Substitutions in an antibody Fv against Frizzled-5

The target was the FZ domain of human Frizzled-5: SKAPVCQEITVPMCRGIGYNLTHMPNQFNHDTQDEAGLEVHQFWPLVEIQCSPDLRFFLCSMYTPICLPDYHKPLPPCRSVCERAKAGCSPLMRQYGFAWPERMSCDRLPVLGRDAEVLCMDY

The starting Fv, with heavy chain (HC) and light chain (LC) each numbered sequentially, was: VH: EVQLVQSGAEVKKPGASVKVSCKASGYTFTKHYMHWVRQAPGQGLEWIGGILPGQGYTFYRRKFQGRVTMTADTSTSTVYMELSSLRSEDTAVYYCARQEPLGRYFDYWGQGTLVTVSS VL: DVQVTQSPSSLSASVGDRVTITCRSSESALNFFGKNDLSWYLHKPGKAPQLLIYEASKRASGVPDRFSGSGSGTDFTLTISSLQPEDFATYYCQQAKGDLSTFGQGTKVEIK

The predicted pose of the binder on its target:
Amino acid sequence: SKAPVCQEITVPMCRGIGYNLTHMPNQFNHDTQDEAGLEVHQFWPLVEIQCSPDLRFFLCSMYTPICLPDYHKPLPPCRSVCERAKAGCSPLMRQYGFAWPERMSCDRLPVLGRDAEVLCMDY
Amino acid sequence: EVQLVQSGAEVKKPGASVKVSCKASGYTFTKHYMHWVRQAPGQGLEWIGGILPGQGYTFYRRKFQGRVTMTADTSTSTVYMELSSLRSEDTAVYYCARQEPLGRYFDYWGQGTLVTVSS
Amino acid sequence: DVQVTQSPSSLSASVGDRVTITCRSSESALNFFGKNDLSWYLHKPGKAPQLLIYEASKRASGVPDRFSGSGSGTDFTLTISSLQPEDFATYYCQQAKGDLSTFGQGTKVEIK
């Protein structure tokens, strides 16, 4: 089997989030961490507003997905993480004229414990 | 009300450095990117770079990379832009400008600081 | 690097005229929210620039409705439906991409 190509997280917003290794491309087809950073850093002011304690982890889990050398399947955030971030931040985003992005729809994320074959990160 | 108040005019010789300040009030300083934009005589607006105060994340136009340093002091809500190795073409009015948290536009601007570089 | 070009570089007009300024970018202004990161500013000598239009078509607070913006992707237009004496100024478009911002070269609107 192919070994995953894990690399240290270099996206400034995503350092210190609980894991240090990521892989590219991510689900948004960013080929490099620099490319991912240019997009995710647009959310950095929202993270600073602290509308949800889960927002930074959620964003980073999507843009700089965790890479485990011995696990070759996707390991996304659980739906619950997305739902907590959305519940806290979506009202504020709407005040600025922004909807929760479709590419970050919580419905696309696995529910913790629903399928024994599917793992996801919750907190 | 949002206000951005910049330091006064500067006259410098080629090769020197200048440090311009921009003091923010009326909003939460760390929740907005702050940008610097300049206008040389007879020229248009030129974007220099920006900073996210508190986190210290900076990003600069390639042209200025290596000559510009942006810093912030959260205790005084002040952003600084230092431009080194000054040349006559750096003569310009320098503006700080606040970015809306999720938008990519500059809703409030400082009054401008004239920096004159003459030999 | 994103290149942003305005047209025309200058124009002469009379009070009451309809004025149209275009802005063309080398890269799409659409972001992942589906919004165009393209804005328009008014700039008079001795004063700070003033935001007129954001997200290609939205007027900033306090901006008269004679100012309108349109366009998407790479081609954008600022329209002043009936020019007023206070509208004689230089106008700039600005595009953001990633961390970076780029201004057009400006369009000077002068009294005829």

Every structure and effect described here was predicted, and none rests on a binding measurement.

1. The first mutant was HC K31->I, in CDR-H1, where the lysine lay against target E48 and I49. The modelled interaction got stronger, and this mutant became the parent sequence. Isoleucine kept the same helical neighbors, so the gain probably came from a better nonpolar fit beside I49.

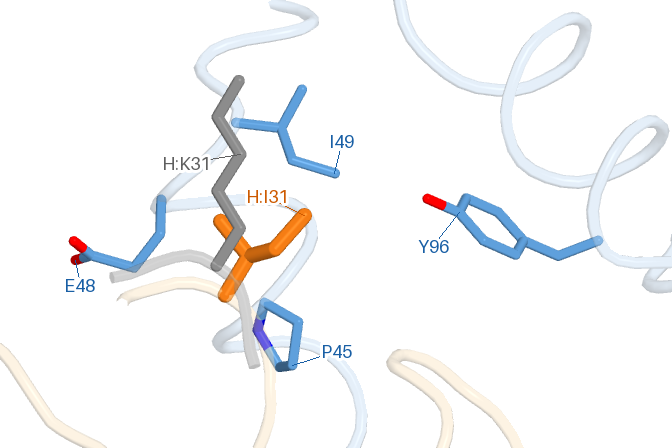
HC K31->I near target E48 and I49, with the old side chain gray, the new one orange and target residues blue. The close-ups each come from a single predicted structure, whose polar contacts are dashed; a bond that most other predictions lack is treated as absent in the text.

2. In HC R104->H/LC D99->F, the CDR-H3 arginine had rested on target Q42 and the CDR-L3 aspartate on target L38. The calculation showed no clear preference, and the parent sequence was kept. Histidine hydrogen-bonded to Q42, and phenylalanine spread over target L38, H41 and Q42. Losses elsewhere, including the hydrogen bond from HC Y57 to target H41, may have offset these gains.

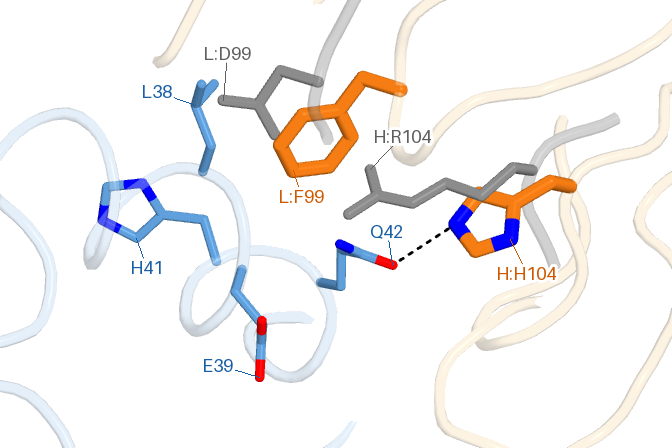
HC R104->H/LC D99->F with target L38, E39, H41 and Q42.

3. HC L102->E/LC F33->Q changed two residues that shared target M93 and F98. The CDR-H3 leucine also touched target L46 and Y96, and the CDR-L1 phenylalanine met target Q42, F43 and P101. The modelled interface deteriorated sharply. The Fv could no longer be placed reliably, plausibly because charged and polar groups are costly to bury in such a hydrophobic patch.

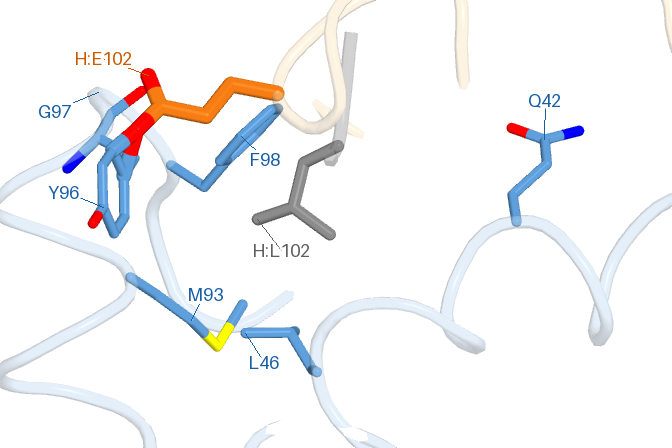
HC L102->E with target L46, M93, Y96 and F98.

4. HC R104->Q/LC F32->P replaced the arginine on target Q42 and a CDR-L1 ring that touched target E39, F43, P101 and R103. The calculation disfavored the pair. Glutamine only grazed Q42, and proline retained E39 alone. Lost packing or a constrained loop backbone could have been responsible.

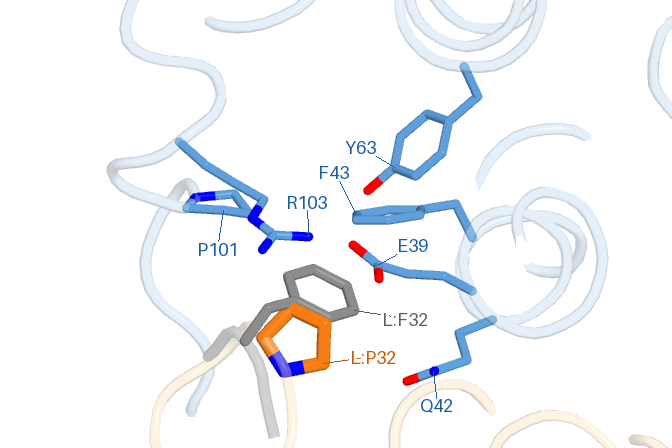
LC F32->P with target E39, F43, P101 and R103.

5. HC R104->Q was then made alone, again replacing the arginine beside target Q42. The modelled interaction stayed about as strong, and the parent sequence stood. Here glutamine hydrogen-bonded to Q42. The positive charge thus seemed dispensable, which pointed to the proline as the likely liability in mutant 4.

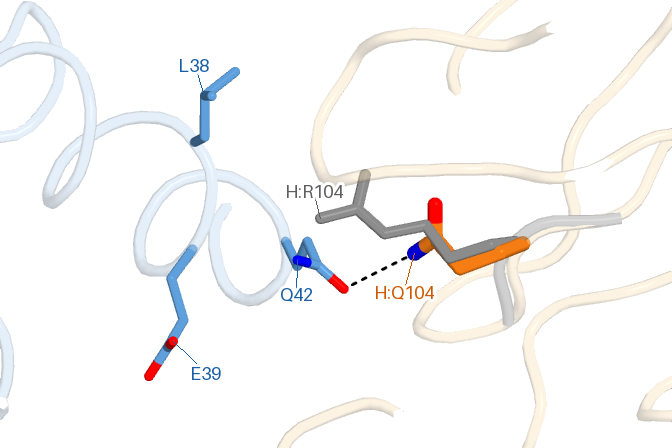
HC R104->Q with target L38, E39 and Q42.

6. LC G98->V added a side chain in CDR-L3, where glycine had just brushed target L38. The modelled interaction got weaker. Valine reached target H41 and Q42, but HC Y57 lost its hydrogen bond to H41 and HC L102 lost touch with target L46. A side chain branched so near the backbone may have disturbed the fit of the neighboring loops.

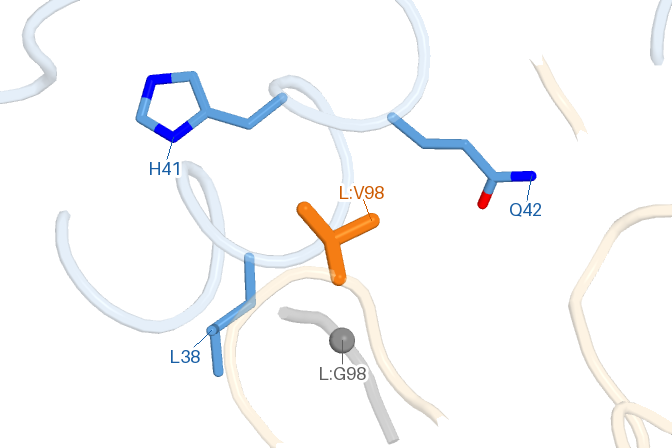
LC G98->V with target L38, H41 and Q42, the old binder superimposed on the new pose.

7. Before HC L52->E/HC P101->D, the CDR-H2 leucine lay on target W44 and the CDR-H3 proline on target Y96. This mutant was strongly disfavored by the calculation. The Fv adopted a different pose, with the glutamate in a salt bridge to target R94 and the aspartate against target P101 and the like-charged E102. The original nonpolar contacts probably could not accommodate the acids, and a new salt bridge did not compensate.

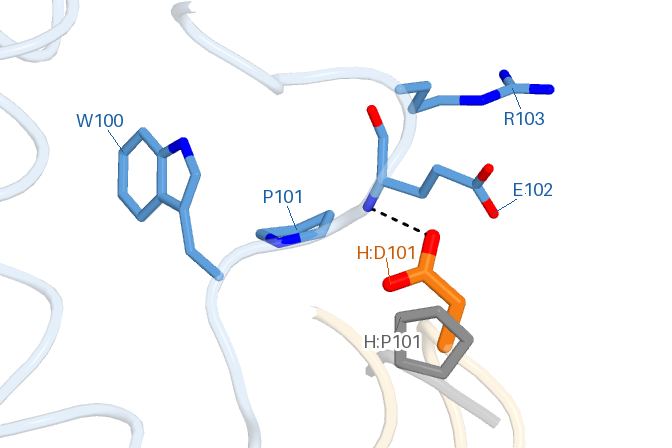
HC P101->D with target W100, P101, E102 and R103, the old binder superimposed on the new pose.

8. HC L102->Q/HC R104->H altered the leucine seated among target L46, M93, Y96 and F98, and the arginine on target Q42. The modelled interaction got much weaker. Glutamine held only Y96 and F98, histidine found no stable partner, and HC Y33 and HC Y57 lost their hydrogen bonds to target H41. Since the histidine had been tolerated in mutant 2, losing the hydrophobic leucine was the likelier cause.

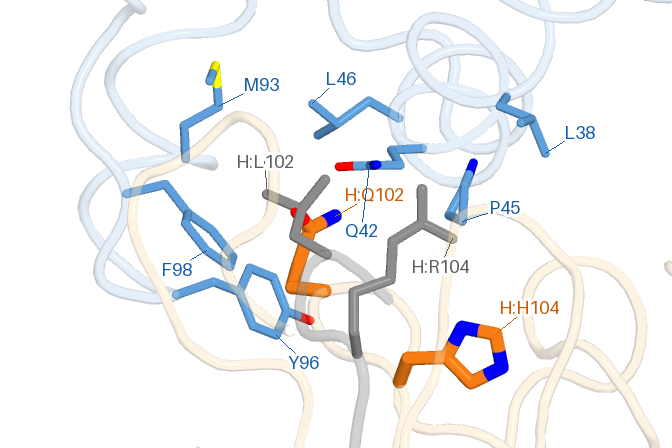
HC L102->Q/HC R104->H with target Q42, L46, M93, Y96 and F98.

9. In HC Q55->H/LC F32->N, the CDR-H2 glutamine had touched target W44 and hydrogen-bonded to target E48, while the phenylalanine had covered target E39, F43, P101 and R103. The modelled interface neither improved nor deteriorated appreciably, and the parent sequence remained. Histidine kept only W44. Asparagine stayed against R103 and hydrogen-bonded to E39, and LC D99 gained a hydrogen bond to target H41, so new polar contacts may have balanced the losses.

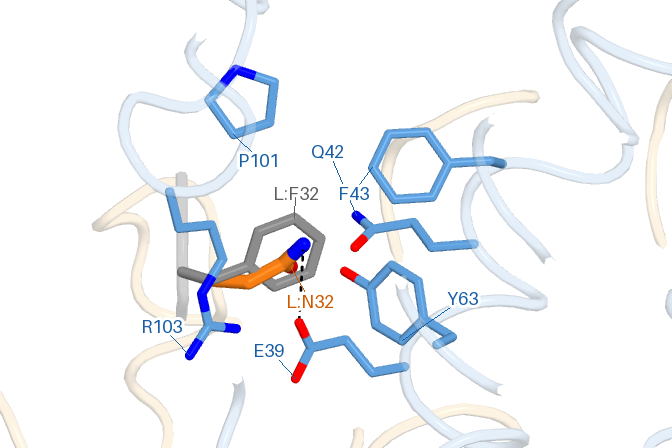
LC F32->N with target E39, F43, P101 and R103.

10. HC L52->F/LC G98->D replaced the leucine on target W44 and the glycine at the edge of target L38. The calculation favored this mutant, which became the parent sequence. Phenylalanine extended across target W44, P45 and E48, and aspartate settled against L38, although HC Y57 lost its hydrogen bond to target H41. A broad ring plausibly covered this helix face better than leucine, but the two contributions were not separated.

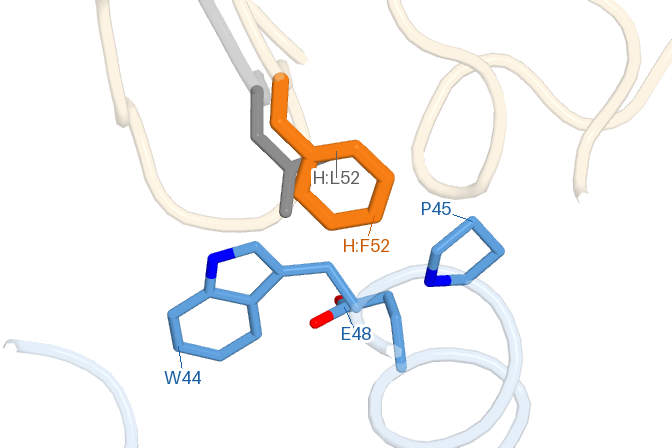
HC L52->F with target W44, P45 and E48.

11. LC D98->L exchanged the new aspartate, which rested on target L38. The modelled interaction was essentially unchanged, and aspartate was retained. Leucine made the same contact, suggesting that charge mattered little here and that the difficulty with valine had been its shape.

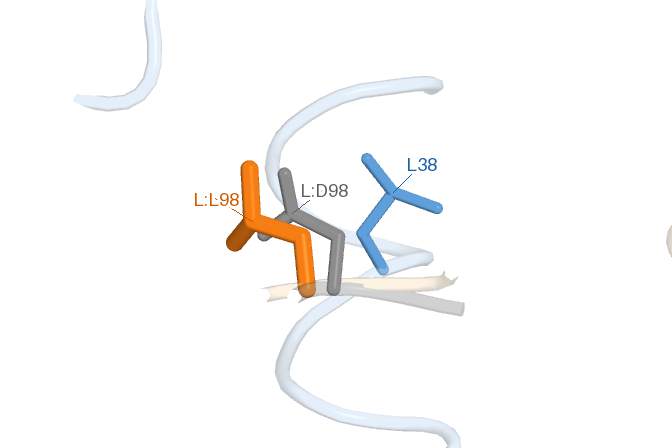
LC D98->L with target L38.

12. HC G54->E/HC Q55->L changed adjacent CDR-H2 residues. The glycine had scarcely reached target E48, whereas the glutamine had hydrogen-bonded to it and touched target W44. The modelled interface deteriorated greatly. Leucine kept W44 but could not form the hydrogen bond, and glutamate brought a negative charge close to E48. Mutant 9 had tolerated losing that bond, so repulsion or the loss of glycine's flexibility probably contributed.

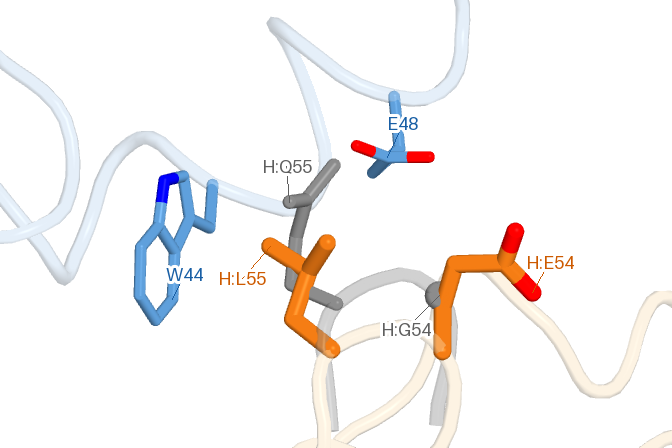
HC G54->E/HC Q55->L with target W44 and E48.

13. HC Q55->E/HC Y57->H replaced the same glutamine, on target W44 and E48, and a CDR-H2 tyrosine on target H41. The calculation rated it about level with the parent sequence, which was kept. Both new residues lay on W44, with the glutamate close to E48. A like charge was therefore tolerable from HC position 55 in this setting, and the contacts did not fully explain the contrast with mutant 12.

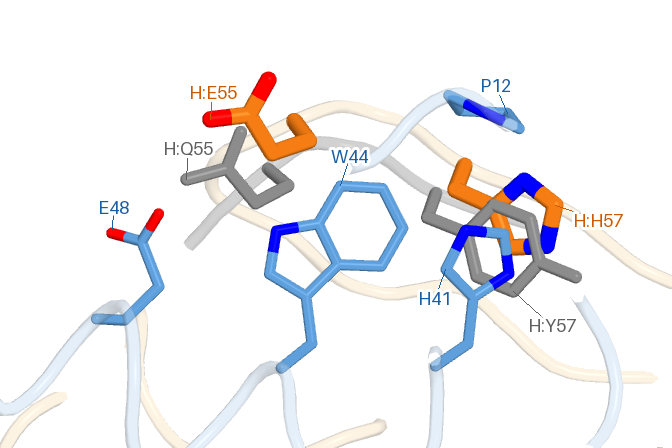
HC Q55->E/HC Y57->H with target P12, H41, W44 and E48.

14. HC Y33->F removed the hydroxyl from a CDR-H1 tyrosine that hydrogen-bonded to the backbone of target H41. The modelled interaction held steady, and tyrosine stayed in the parent sequence. Phenylalanine rested on target P45, while HC Y57 gained contact with target W44. This packing may have made up for the missing bond.

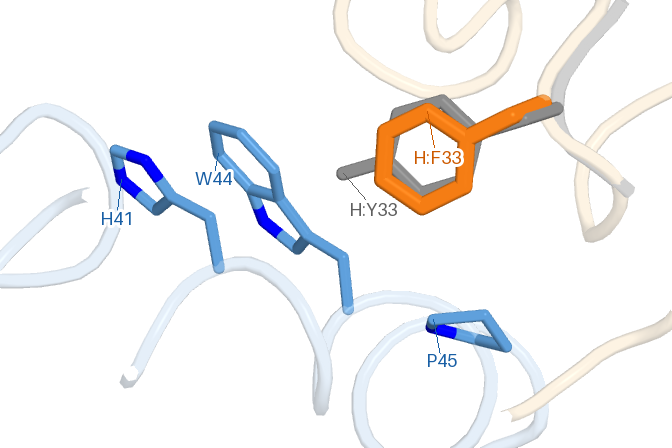
HC Y33->F with target H41, W44 and P45.

15. HC G54->R/LC F32->N changed the glycine near target E48 and the ring on target E39, F43 and R103. The pair was neither favored nor disfavored by the calculation and was not carried forward. Arginine formed a salt bridge with E48, and asparagine again hydrogen-bonded to E39. The cost of stripping water from these groups, or lost packing such as that of LC F33 on target M93, may have cancelled any benefit.

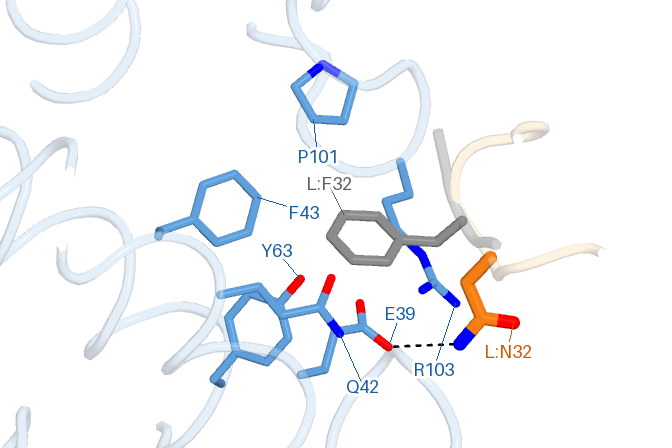
LC F32->N beside target E39, Q42, F43 and R103.

16. In HC P101->F/LC F32->I, the proline had touched target P45 and Y96, and the phenylalanine target E39, F43 and R103. The modelled interface improved, giving a new parent sequence. HC F101 kept the proline's partners and added target L46, I49 and L92, while LC I32 matched the contacts of the old ring. Fuller coverage of the hydrophobic surface between the target helices seemed the likely reason.

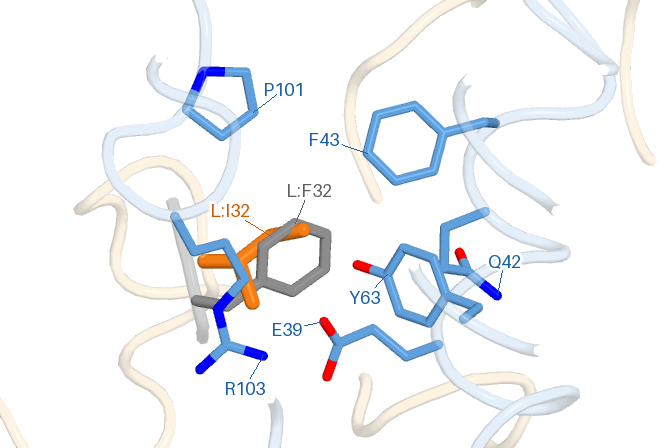
LC F32->I with target E39, F43 and R103.

17. LC I32->F restored the ring where isoleucine had met target E39, F43 and R103. The strength of the modelled interaction hardly moved, so isoleucine remained. Phenylalanine additionally reached target P101, to no evident advantage. Because this reversion kept HC F101, it tied the gain in mutant 16 mainly to the HC substitution.

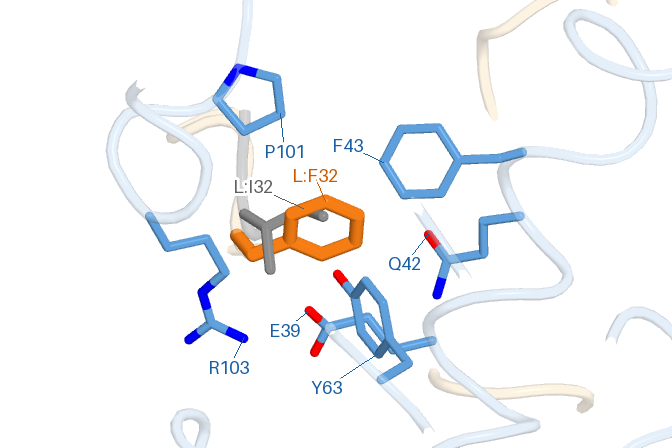
LC I32->F with target E39, F43, P101 and R103.

18. LC L30->V/LC D98->N altered a CDR-L1 leucine with no lasting target contact and the aspartate on target L38. The calculation found little difference, and the parent sequence was kept. Valine likewise had no stable partner. Asparagine kept L38 and hydrogen-bonded to target Q42, but HC R104 lost its own bond to Q42, so one bond apparently replaced another.

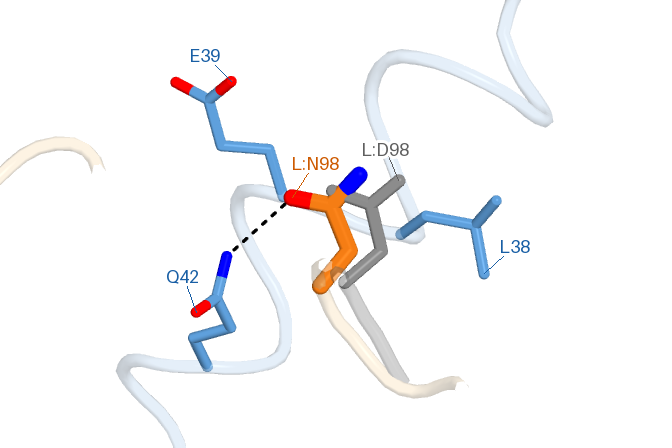
LC D98->N with target L38, E39 and Q42.

The best design overall was mutant 16, which carried HC K31->I/HC L52->F/HC P101->F/LC F32->I/LC G98->D. The calculation favored it strongly over the start and predicted its interface with confidence. Its sequence was: VH: EVQLVQSGAEVKKPGASVKVSCKASGYTFTIHYMHWVRQAPGQGLEWIGGIFPGQGYTFYRRKFQGRVTMTADTSTSTVYMELSSLRSEDTAVYYCARQEFLGRYFDYWGQGTLVTVSS VL: DVQVTQSPSSLSASVGDRVTITCRSSESALNIFGKNDLSWYLHKPGKAPQLLIYEASKRASGVPDRFSGSGSGTDFTLTISSLQPEDFATYYCQQAKDDLSTFGQGTKVEIK

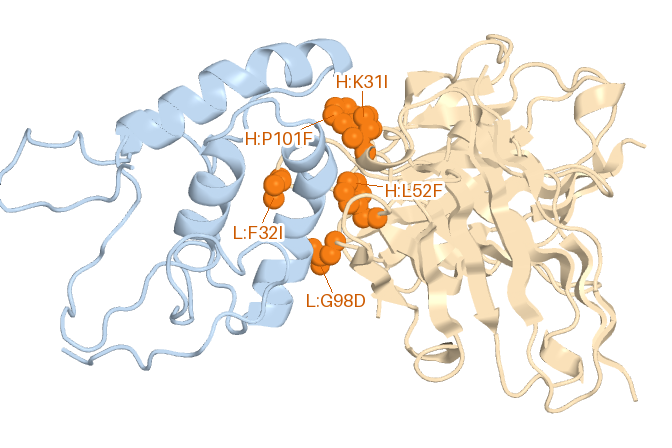
The final complex, with the target pale blue, the binder pale orange and side chains that differ from the start as orange spheres.

Against Frizzled-5, the predictions chiefly favored hydrophobic coverage of two adjoining surfaces. The patch formed by target F43, L46, L92, M93, Y96 and F98 was best served by phenylalanine at HC 101, leucine at HC 102 and phenylalanine at LC 33. The helix face bearing target W44, P45, E48 and I49 suited isoleucine at HC 31 and probably an aromatic ring at HC 52, although that ring was introduced only alongside LC D98.

Around this core, the predictions allowed more variety: tyrosine or phenylalanine at HC 33, several polar residues at HC 55 and HC 104, phenylalanine, isoleucine or asparagine at LC 32, and aspartate, asparagine or leucine at LC 98. Mutants with new hydrogen bonds or a salt bridge at this rim showed no clear predicted gain. The calculation most disfavored mutants that put acidic or polar residues into the hydrophobic core, or that paired glutamate at HC 54 with leucine at HC 55 beside target E48. It also argued against valine at LC 98 and, by inference, proline at LC 32.